# Binder swaps against an HTH arsR-type domain, mutant by mutant

The target is an HTH arsR-type domain-containing protein from the Terrabacteria group.

Target sequence: MAEENATSQPTHAVCESDGMPEEELLYDLADLFKVFSDTTRIKILYALMSDELSVNDLAEAIGTSQSAVSHQLRILKQSHLVKFRRDGRNIHYSLADDHVLTILDQGLTHICE

Starting binder: QKLTKRQLLRVMARLNRSELKESMEAMLAVWREKQAVLAALGPGNEEERAAVKAEYKGRIKAAKQRALLRIYLRMRRTGRIHAGLSAQQ

Co-folded model of the target and the binder:
Amino acid sequence: MAEENATSQPTHAVCESDGMPEEELLYDLADLFKVFSDTTRIKILYALMSDELSVNDLAEAIGTSQSAVSHQLRILKQSHLVKFRRDGRNIHYSLADDHVLTILDQGLTHICE
Amino acid sequence: QKLTKRQLLRVMARLNRSELKESMEAMLAVWREKQAVLAALGPGNEEERAAVKAEYKGRIKAAKQRALLRIYLRMRRTGRIHAGLSAQQ
Repeated sequence: MAEENATSQPTHAVCESDGMPEEELLYDLADLFKVFSDTTRIKILYALMSDELSVNDLAEAIGTSQSAVSHQLRILKQSHLVKFRRDGRNIHYSLADDHVLTILDQGLTHICE
Repeated sequence: QKLTKRQLLRVMARLNRSELKESMEAMLAVWREKQAVLAALGPGNEEERAAVKAEYKGRIKAAKQRALLRIYLRMRRTGRIHAGLSAQQ
């Protein structure tokens, strides 16, 4: 029998595959990484670290048009990487949760060692 | 001591690769500290964990502002950026 404590302790939330085919999970994972494979989207995520910004602010911070930023935000929102709230007449975007920072941290750590 | 919002946006638009890395590393260092504090608390105490998250949200934002201020002053010295619409046109 187990000579050590055989209990596994969850350390983080995990995605269980019981509710979806394993192959479909792999496609979803691949699609997520495709969202991160764009420099403009990475810059948007950076601009939103610990901040909330409107489309206007993001366009200025990235150096591109509002329409280009809106397009990218739709992609990011569909992948649950950003969220928004209304503030009067403006919409403000922010990172969806800390998982976005975890991904950025691990990626940057890997390439900068 | 702080950049205005407009100055922050202008600095971000002009970051080169090294400066983007510098800014991101500064923020992520503070974020890693938050994760260590939350790990030490463990699950279950939602009030205390929420307080840590709120405090570190402020600390990470401050780290971003300090990094961008350093980069902005460097850009000013090297002519890569001009003073914005501040009163000292």

The structures and the binding outcomes here all come from a structure prediction model; no assay has tested any of them.

## 1. W31->F

The starting design is the baseline. Its W31, on the binder's second helix, lies against the target's L101, T102 and D105. This swap replaces one aromatic side chain with a smaller one.

The mutant is predicted to bind more tightly, so F31 joins the baseline. F31 keeps L101 and T102 and trades D105 for the target's D98. Elsewhere, binder M24 lets go of the target's L108. Probably the smaller ring suits this patch better while staying greasy and aromatic.

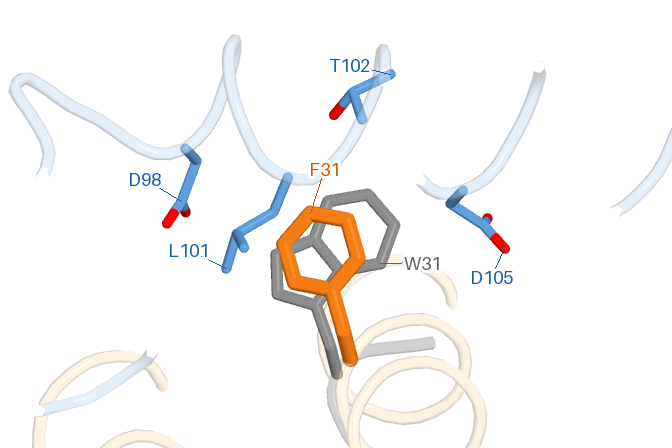
Close-up of W31->F, with the old side chain in gray, the new one in orange and the target's D98, L101, T102 and D105 in blue. The close-ups each come from a single predicted structure, whose polar contacts are dashed; a bond that most other predictions lack is treated as absent in the text.

## 2. L15->N + K34->Q

L15 sits in a loop of the binder and rests against the target's Y46. K34, on helix 2, forms a salt bridge with the target's D98. One swap puts a polar side chain where a greasy one was; the other removes a positive charge.

The pair is predicted to destabilize the complex severely, and the baseline stays put. The model gives no placement it trusts, so there are no new contacts to read. Losing a greasy contact and a charge pair could each hurt, but this mutant can't divide the blame.

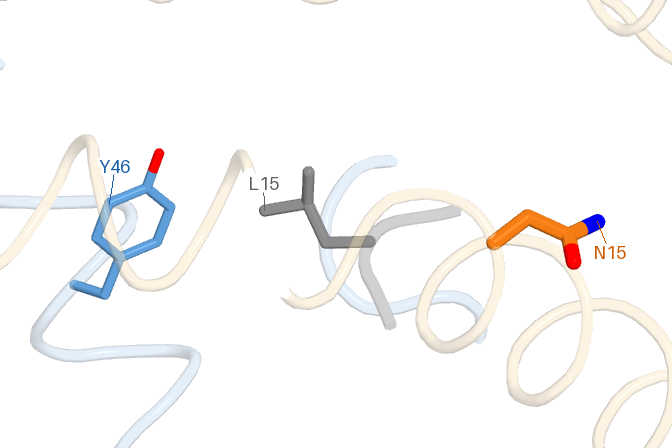
Close-up of L15->N, laid onto the earlier design's pose, with the target's Y46.

## 3. L9->R + E46->D

L9, on the binder's first helix, nestles against the target's D57, E60 and A61. E46, on helix 3, has no steady contact with the target, and its swap keeps the negative charge.

Binding is predicted to weaken drastically, so neither swap is kept. Yet R9 still touches all three residues and adds salt bridges to D57 and E60. Binder K61 also gains one to the target's D51, while binder K5 loses its own to D57. The contacts don't account for so large a drop. A bulky charge replacing a greasy side chain may carry a cost they don't show.

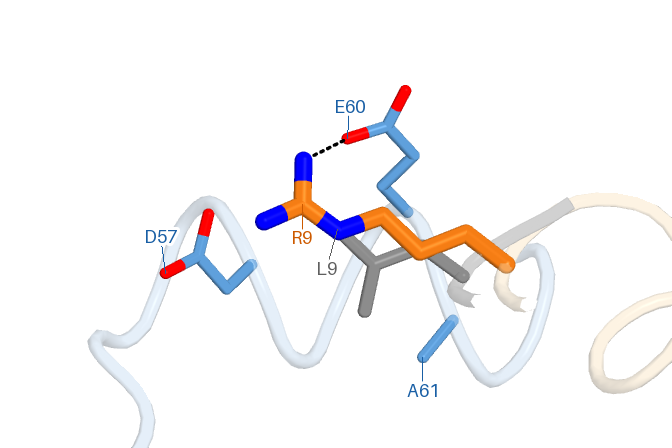
Close-up of L9->R with the target's D57, E60 and A61.

## 4. F31->M + R49->N

F31, carried forward from the first mutant, covers the target's D98, L101 and T102. R49, on helix 3, has no steady target contact. The swaps give a flexible, non-aromatic side chain at 31 and an uncharged one at 49.

A large predicted loss follows, and the baseline keeps F31 and R49. M31 holds L101 and picks up D105, but misses D98 and T102. N49 still touches nothing steadily. Binder R32 no longer rests on D105, though binder L9 and M24 gain contacts with L53 and L108. Losing the aromatic ring is a plausible cause, but the swaps came together.

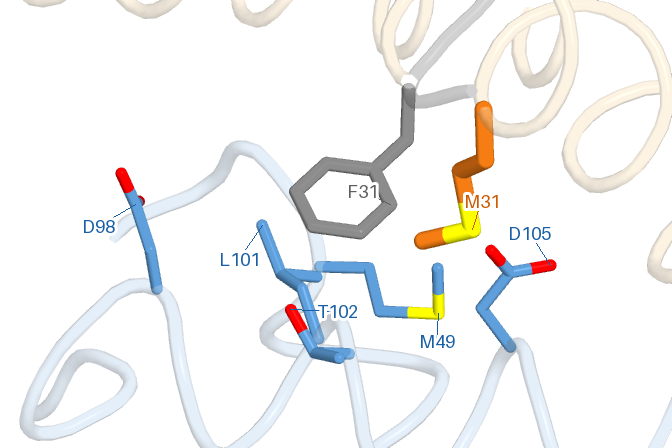
Close-up of F31->M with the target's M49, D98, L101, T102 and D105.

## 5. K64->I

K64, on helix 3, does two jobs: its side chain hydrogen-bonds to the backbone of the target's A47 and M49, and it forms a salt bridge with the target's D51. Isoleucine is greasy and can do neither.

This mutant is predicted to bind more weakly, so K64 stays. I64 settles against M49 and S50 instead. Binder K5 and M24 pick up contacts with D57 and L108, but M12 and M27 both leave Y46. The likely reason is simple: greasy contact doesn't replace a positive charge facing D51.

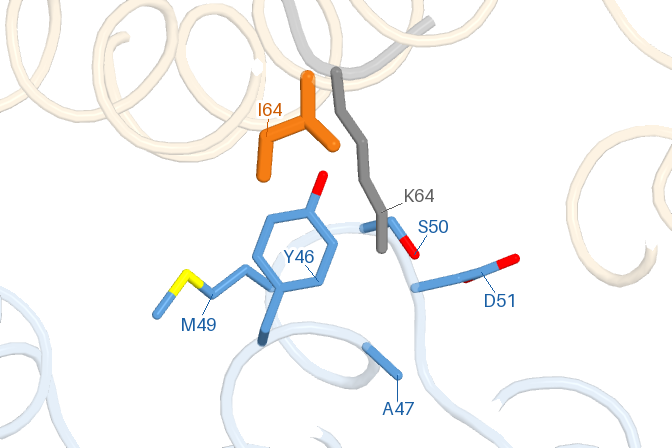
Close-up of K64->I with the target's Y46, A47, M49, S50 and D51.

## 6. R49->Q

Here R49 changes alone, to a side chain that is polar but uncharged. It has no steady partner on the target to lose.

The predicted binding is essentially unchanged, and the baseline stays as it was. Q49 makes no steady contact either, although binder R32 gains a hydrogen bond to the target's T109. A position that doesn't engage the target would be expected to tolerate such a change.

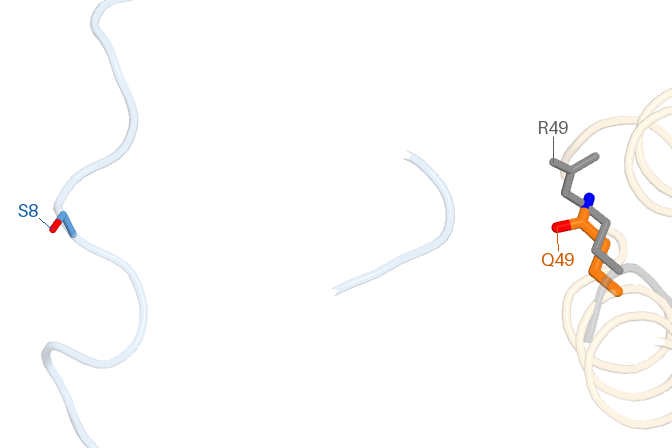
Close-up of R49->Q with the target's S8, the only target residue drawn.

## 7. L20->I + K64->S

L20, on helix 2, leans on the target's Y46. K64 has the backbone hydrogen bonds and the D51 salt bridge described above. The first swap only reshapes a greasy side chain; the second leaves a short, neutral one.

The double mutant is predicted to diminish binding greatly, and the baseline holds. The binder shifts on the target. I20 has only marginal contact with Y46, while S64 hydrogen-bonds to S50 but can't form a salt bridge with D51. Binder M12 also leaves Y46. The missing charge is a reasonable suspect, though the L20 swap may contribute.

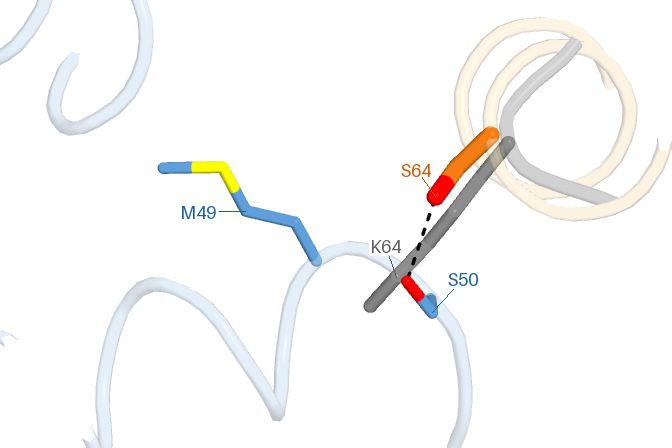
Close-up of K64->S, with the old binder laid onto the new pose, and the target's M49 and S50.

## 8. L20->A + K64->A

The same two positions change again, this time both to alanine. That trims L20's contact with Y46 and strips K64 of its charge and hydrogen bonds.

The complex is predicted to be strongly destabilized, so nothing carries over. The model can't place this binder reliably, which leaves no contacts to compare. Alanine is too small to replace leucine's bulk or lysine's charge, but the pair doesn't show which loss matters more.

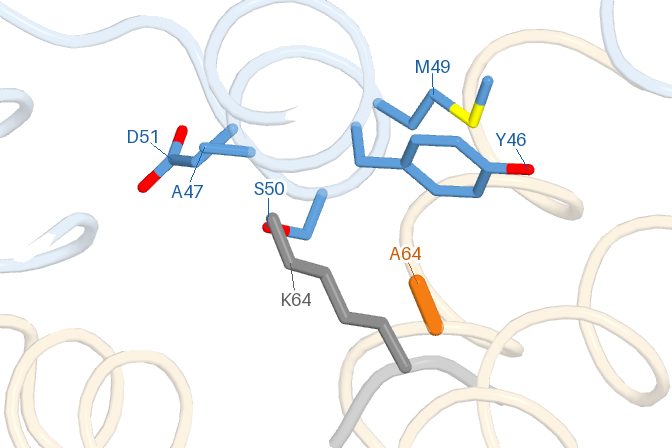
Close-up of K64->A with the target's Y46, A47, M49, S50 and D51.

## 9. K57->F

K57, on helix 3, only grazes the target's S50. The swap exchanges a long, charged side chain for an aromatic one.

It is predicted to strengthen binding, and F57 joins F31 in the baseline. F57 now sits firmly against S50, and its backbone hydrogen-bonds to that same residue. The side chain of binder K64 also gains a hydrogen bond to the backbone of Y46. The larger greasy surface probably helps here, where the lysine was doing little.

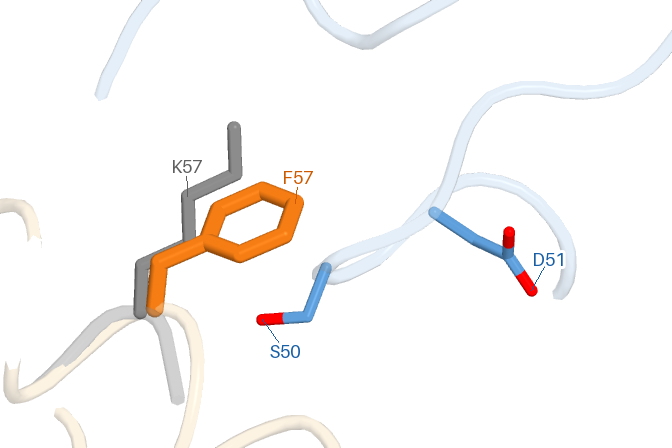
Close-up of K57->F with the target's S50 and D51.

## 10. L9->R

This swap was seen earlier beside E46->D; now it stands alone on the updated baseline. L9 still rests against the target's D57, E60 and A61.

Alone, it is predicted to weaken binding by a wide margin, and L9 stays. This time R9 just brushes E60. Binder K5 loses its salt bridge to D57, F57 its backbone hydrogen bond to S50, and K64 its hydrogen bond to the backbone of Y46. Arginine is probably too large and too polar to take over leucine's greasy contact.

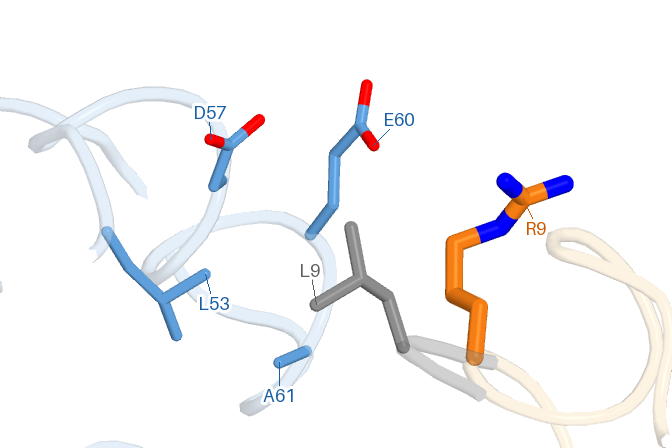
Close-up of L9->R on the updated baseline, with the target's L53, D57, E60 and A61.

## 11. K64->N

In the current baseline, K64 lies against the target's Y46 and its side chain hydrogen-bonds to the backbone of Y46, A47 and M49. Asparagine can still hydrogen-bond, but it is shorter and neutral.

The swap brings a large predicted loss, so lysine remains. The pose moves, and N64 makes only slight contact with Y46, M49 and S50. Binder M12 loses Y46, L28 loses M49 and R32 loses D105. Polarity alone seems insufficient; lysine's length and charge both look useful.

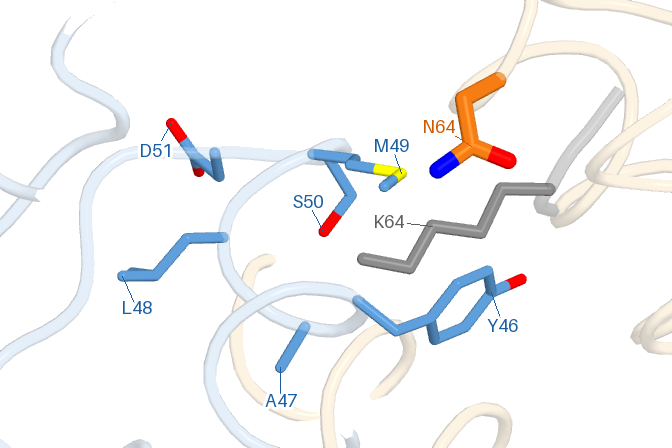
Close-up of K64->N with the target's Y46, A47, L48, M49, S50 and D51.

## 12. L20->Y + F57->Y

L20 rests on the target's Y46. F57 covers S50 and hydrogen-bonds to it through its backbone. One swap introduces an aromatic ring; the other adds a hydroxyl to a ring already there.

Together they are predicted to boost binding, and both enter the baseline. Y20 reaches K43 as well as Y46. Y57 keeps its S50 contacts, and its side chain adds a hydrogen bond to the backbone of D51. K64 gives up its hydrogen bond to the backbone of Y46. More aromatic surface and one more polar contact fit the gain, but the two swaps can't be credited separately.

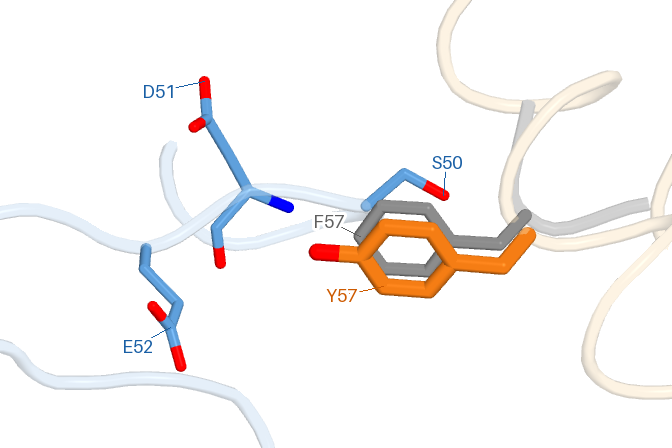
Close-up of F57->Y with the target's S50, D51 and E52.

## 13. A13->R + K53->R

A13, on helix 1, shares a backbone-to-backbone hydrogen bond with the target's A61. K53, on helix 3, has no steady target contact. Both positions become arginine.

The mutant is predicted to bind more weakly, so the baseline is unchanged. R13 keeps the backbone bond and reaches the target's G63, while R53 comes only slightly into contact with D98. These contacts don't explain the loss. A bulky, charged side chain in place of tiny alanine is one possible cause, but the pair leaves it open.

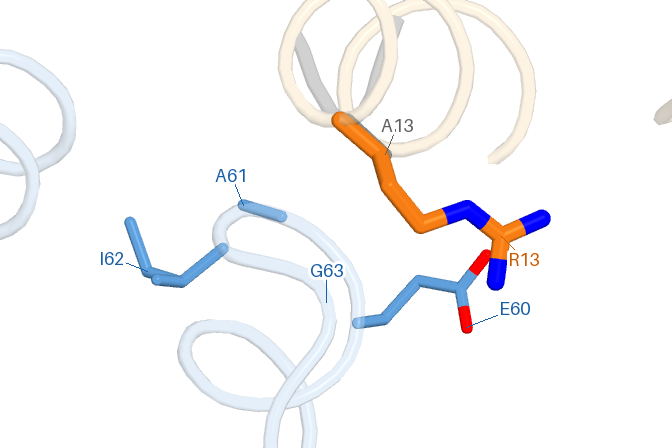
Close-up of A13->R with the target's E60, A61, I62 and G63.

## 14. L9->M + L15->K

L9 lies against the target's D57 and E60, and L15 against Y46. Methionine keeps position 9 greasy; lysine puts a charge at 15.

The pair is predicted to destabilize the complex by a large margin and isn't kept. The prediction offers no dependable pose, so the contacts can't say why. The charge at 15 is the more drastic chemical change, but that doesn't clear L9->M.

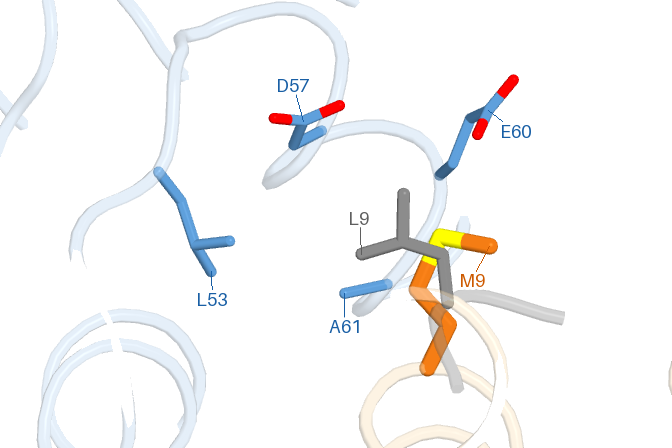
Close-up of L9->M with the target's L53, D57, E60 and A61.

## 15. K64->M

K64 again has its salt bridge to the target's D51 and its side-chain hydrogen bonds to the backbone of A47 and M49. Methionine is long too, but uncharged.

Predicted binding falls sharply, and K64 stays. M64 touches Y46, M49 and S50, yet Y57 loses its backbone hydrogen bond to S50, and L28 and R32 lose M49 and D105. Length and greasy contact evidently don't make up for the lost charge.

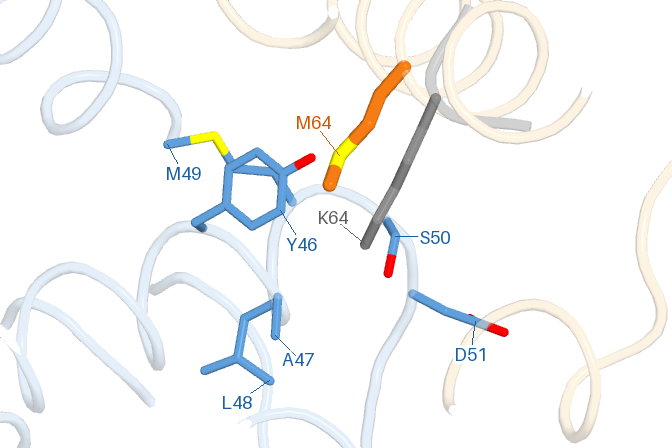
Close-up of K64->M with the target's Y46, A47, L48, M49, S50 and D51.

## 16. Q1->M

Q1 is in the loop at the start of the binder and has no steady contact with the target. The swap makes it greasy.

No real change in binding is predicted, and the baseline keeps Q1. M1 finds no steady partner either, which fits a position away from the interface.

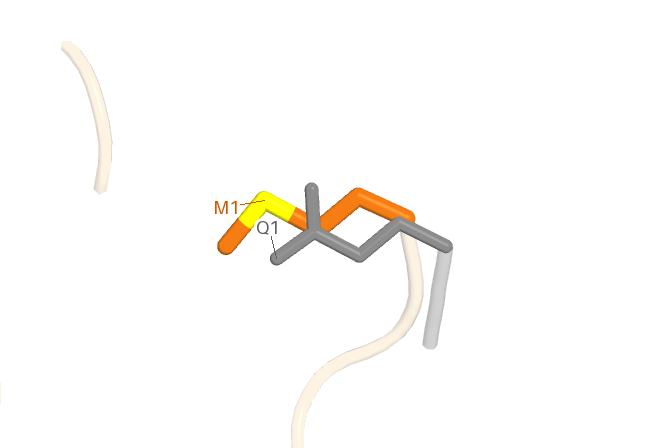
Close-up of Q1->M, where no target residue is close enough to be drawn.

## 17. Y20->F

Y20 rests on the target's K43 and Y46. This swap removes its hydroxyl and keeps the ring.

The mutant is predicted to bind about as well as the baseline, which keeps Y20. F20 retains both contacts and adds I42, while binder M24 gains M49. The ring appears to do most of the work here, with the hydroxyl adding little.

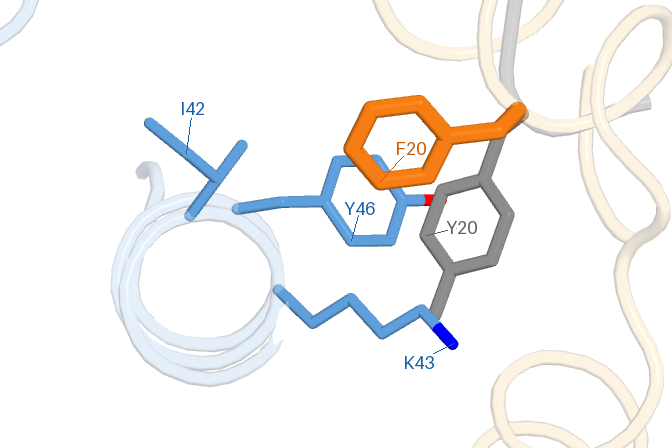
Close-up of Y20->F with the target's I42, K43 and Y46.

## 18. S23->D

S23, on helix 2, hydrogen-bonds to the target's Y46 and rests against it. Aspartate is still small, but negatively charged.

The swap is predicted to weaken binding heavily, so S23 stays. D23 keeps both contacts with Y46. The losses lie elsewhere: Y57 no longer bonds to the backbone of D51, and K64 drops its hydrogen bond to the backbone of M49. A negative charge may simply be unwelcome near a target surface rich in acidic residues.

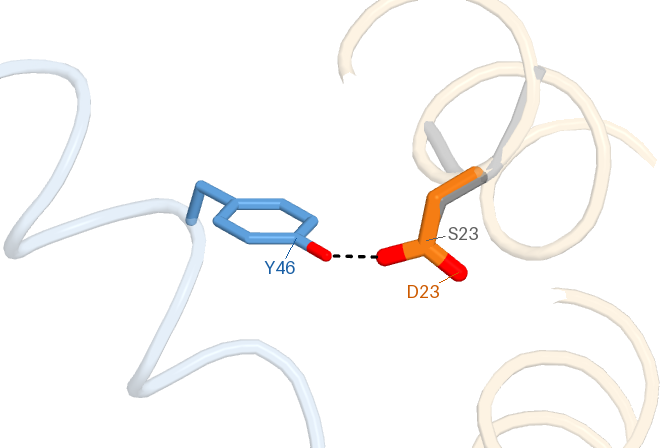
Close-up of S23->D with the target's Y46.

## The overall best

The best design is the baseline set by L20->Y + F57->Y. Relative to the start it carries W31->F, L20->Y and K57->Y, and it is predicted to bind far more tightly.

Final binder: QKLTKRQLLRVMARLNRSEYKESMEAMLAVFREKQAVLAALGPGNEEERAAVKAEYYGRIKAAKQRALLRIYLRMRRTGRIHAGLSAQQ

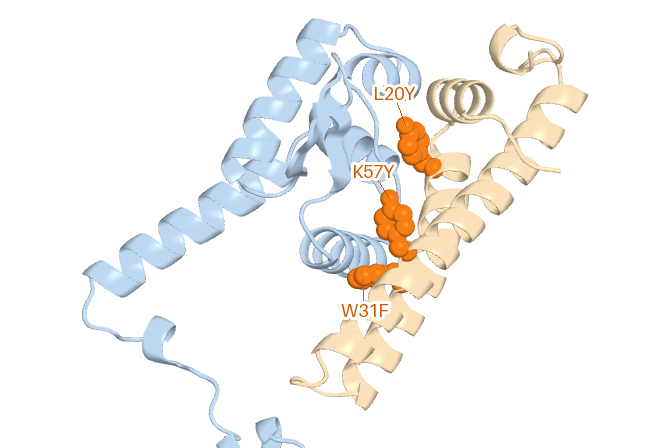
The whole final complex, with the target in pale blue, the binder in pale orange and the side chains that differ from the start as orange spheres.

## What this target wants from a binder

The predictions favor greasy and aromatic contacts framed by positive charges. The clearest single position is 64, which wants lysine: isoleucine, asparagine and methionine each lose on their own, and serine and alanine lose in pairs. Its partners are the target's D51 and nearby backbone.

Position 9 favors leucine. Arginine fails there even alone, despite the acidic neighbors, while methionine was tried only alongside L15->K. Position 31 favors phenylalanine over tryptophan; methionine did badly, but beside R49->N. Position 57 favors an aromatic over lysine, though tyrosine's edge over phenylalanine is unproven because L20->Y came with it. At 20, tyrosine and phenylalanine look equivalent, and their advantage over leucine is likewise unproven.

Position 23 favors a small, neutral serine, and aspartate is best avoided. L15 and K34 probably deserve to stay as they are, but their replacements were tested only in pairs. The same doubt covers arginine at 13. Positions 1 and 49 look more forgiving, at least for the single swaps tried.

The final design also pairs K5, R6, R32, K34 and K61 with acids on the target, so positive charge at the rim looks worth keeping. What to avoid is trading a greasy contact for a charge, or K64's charge for grease.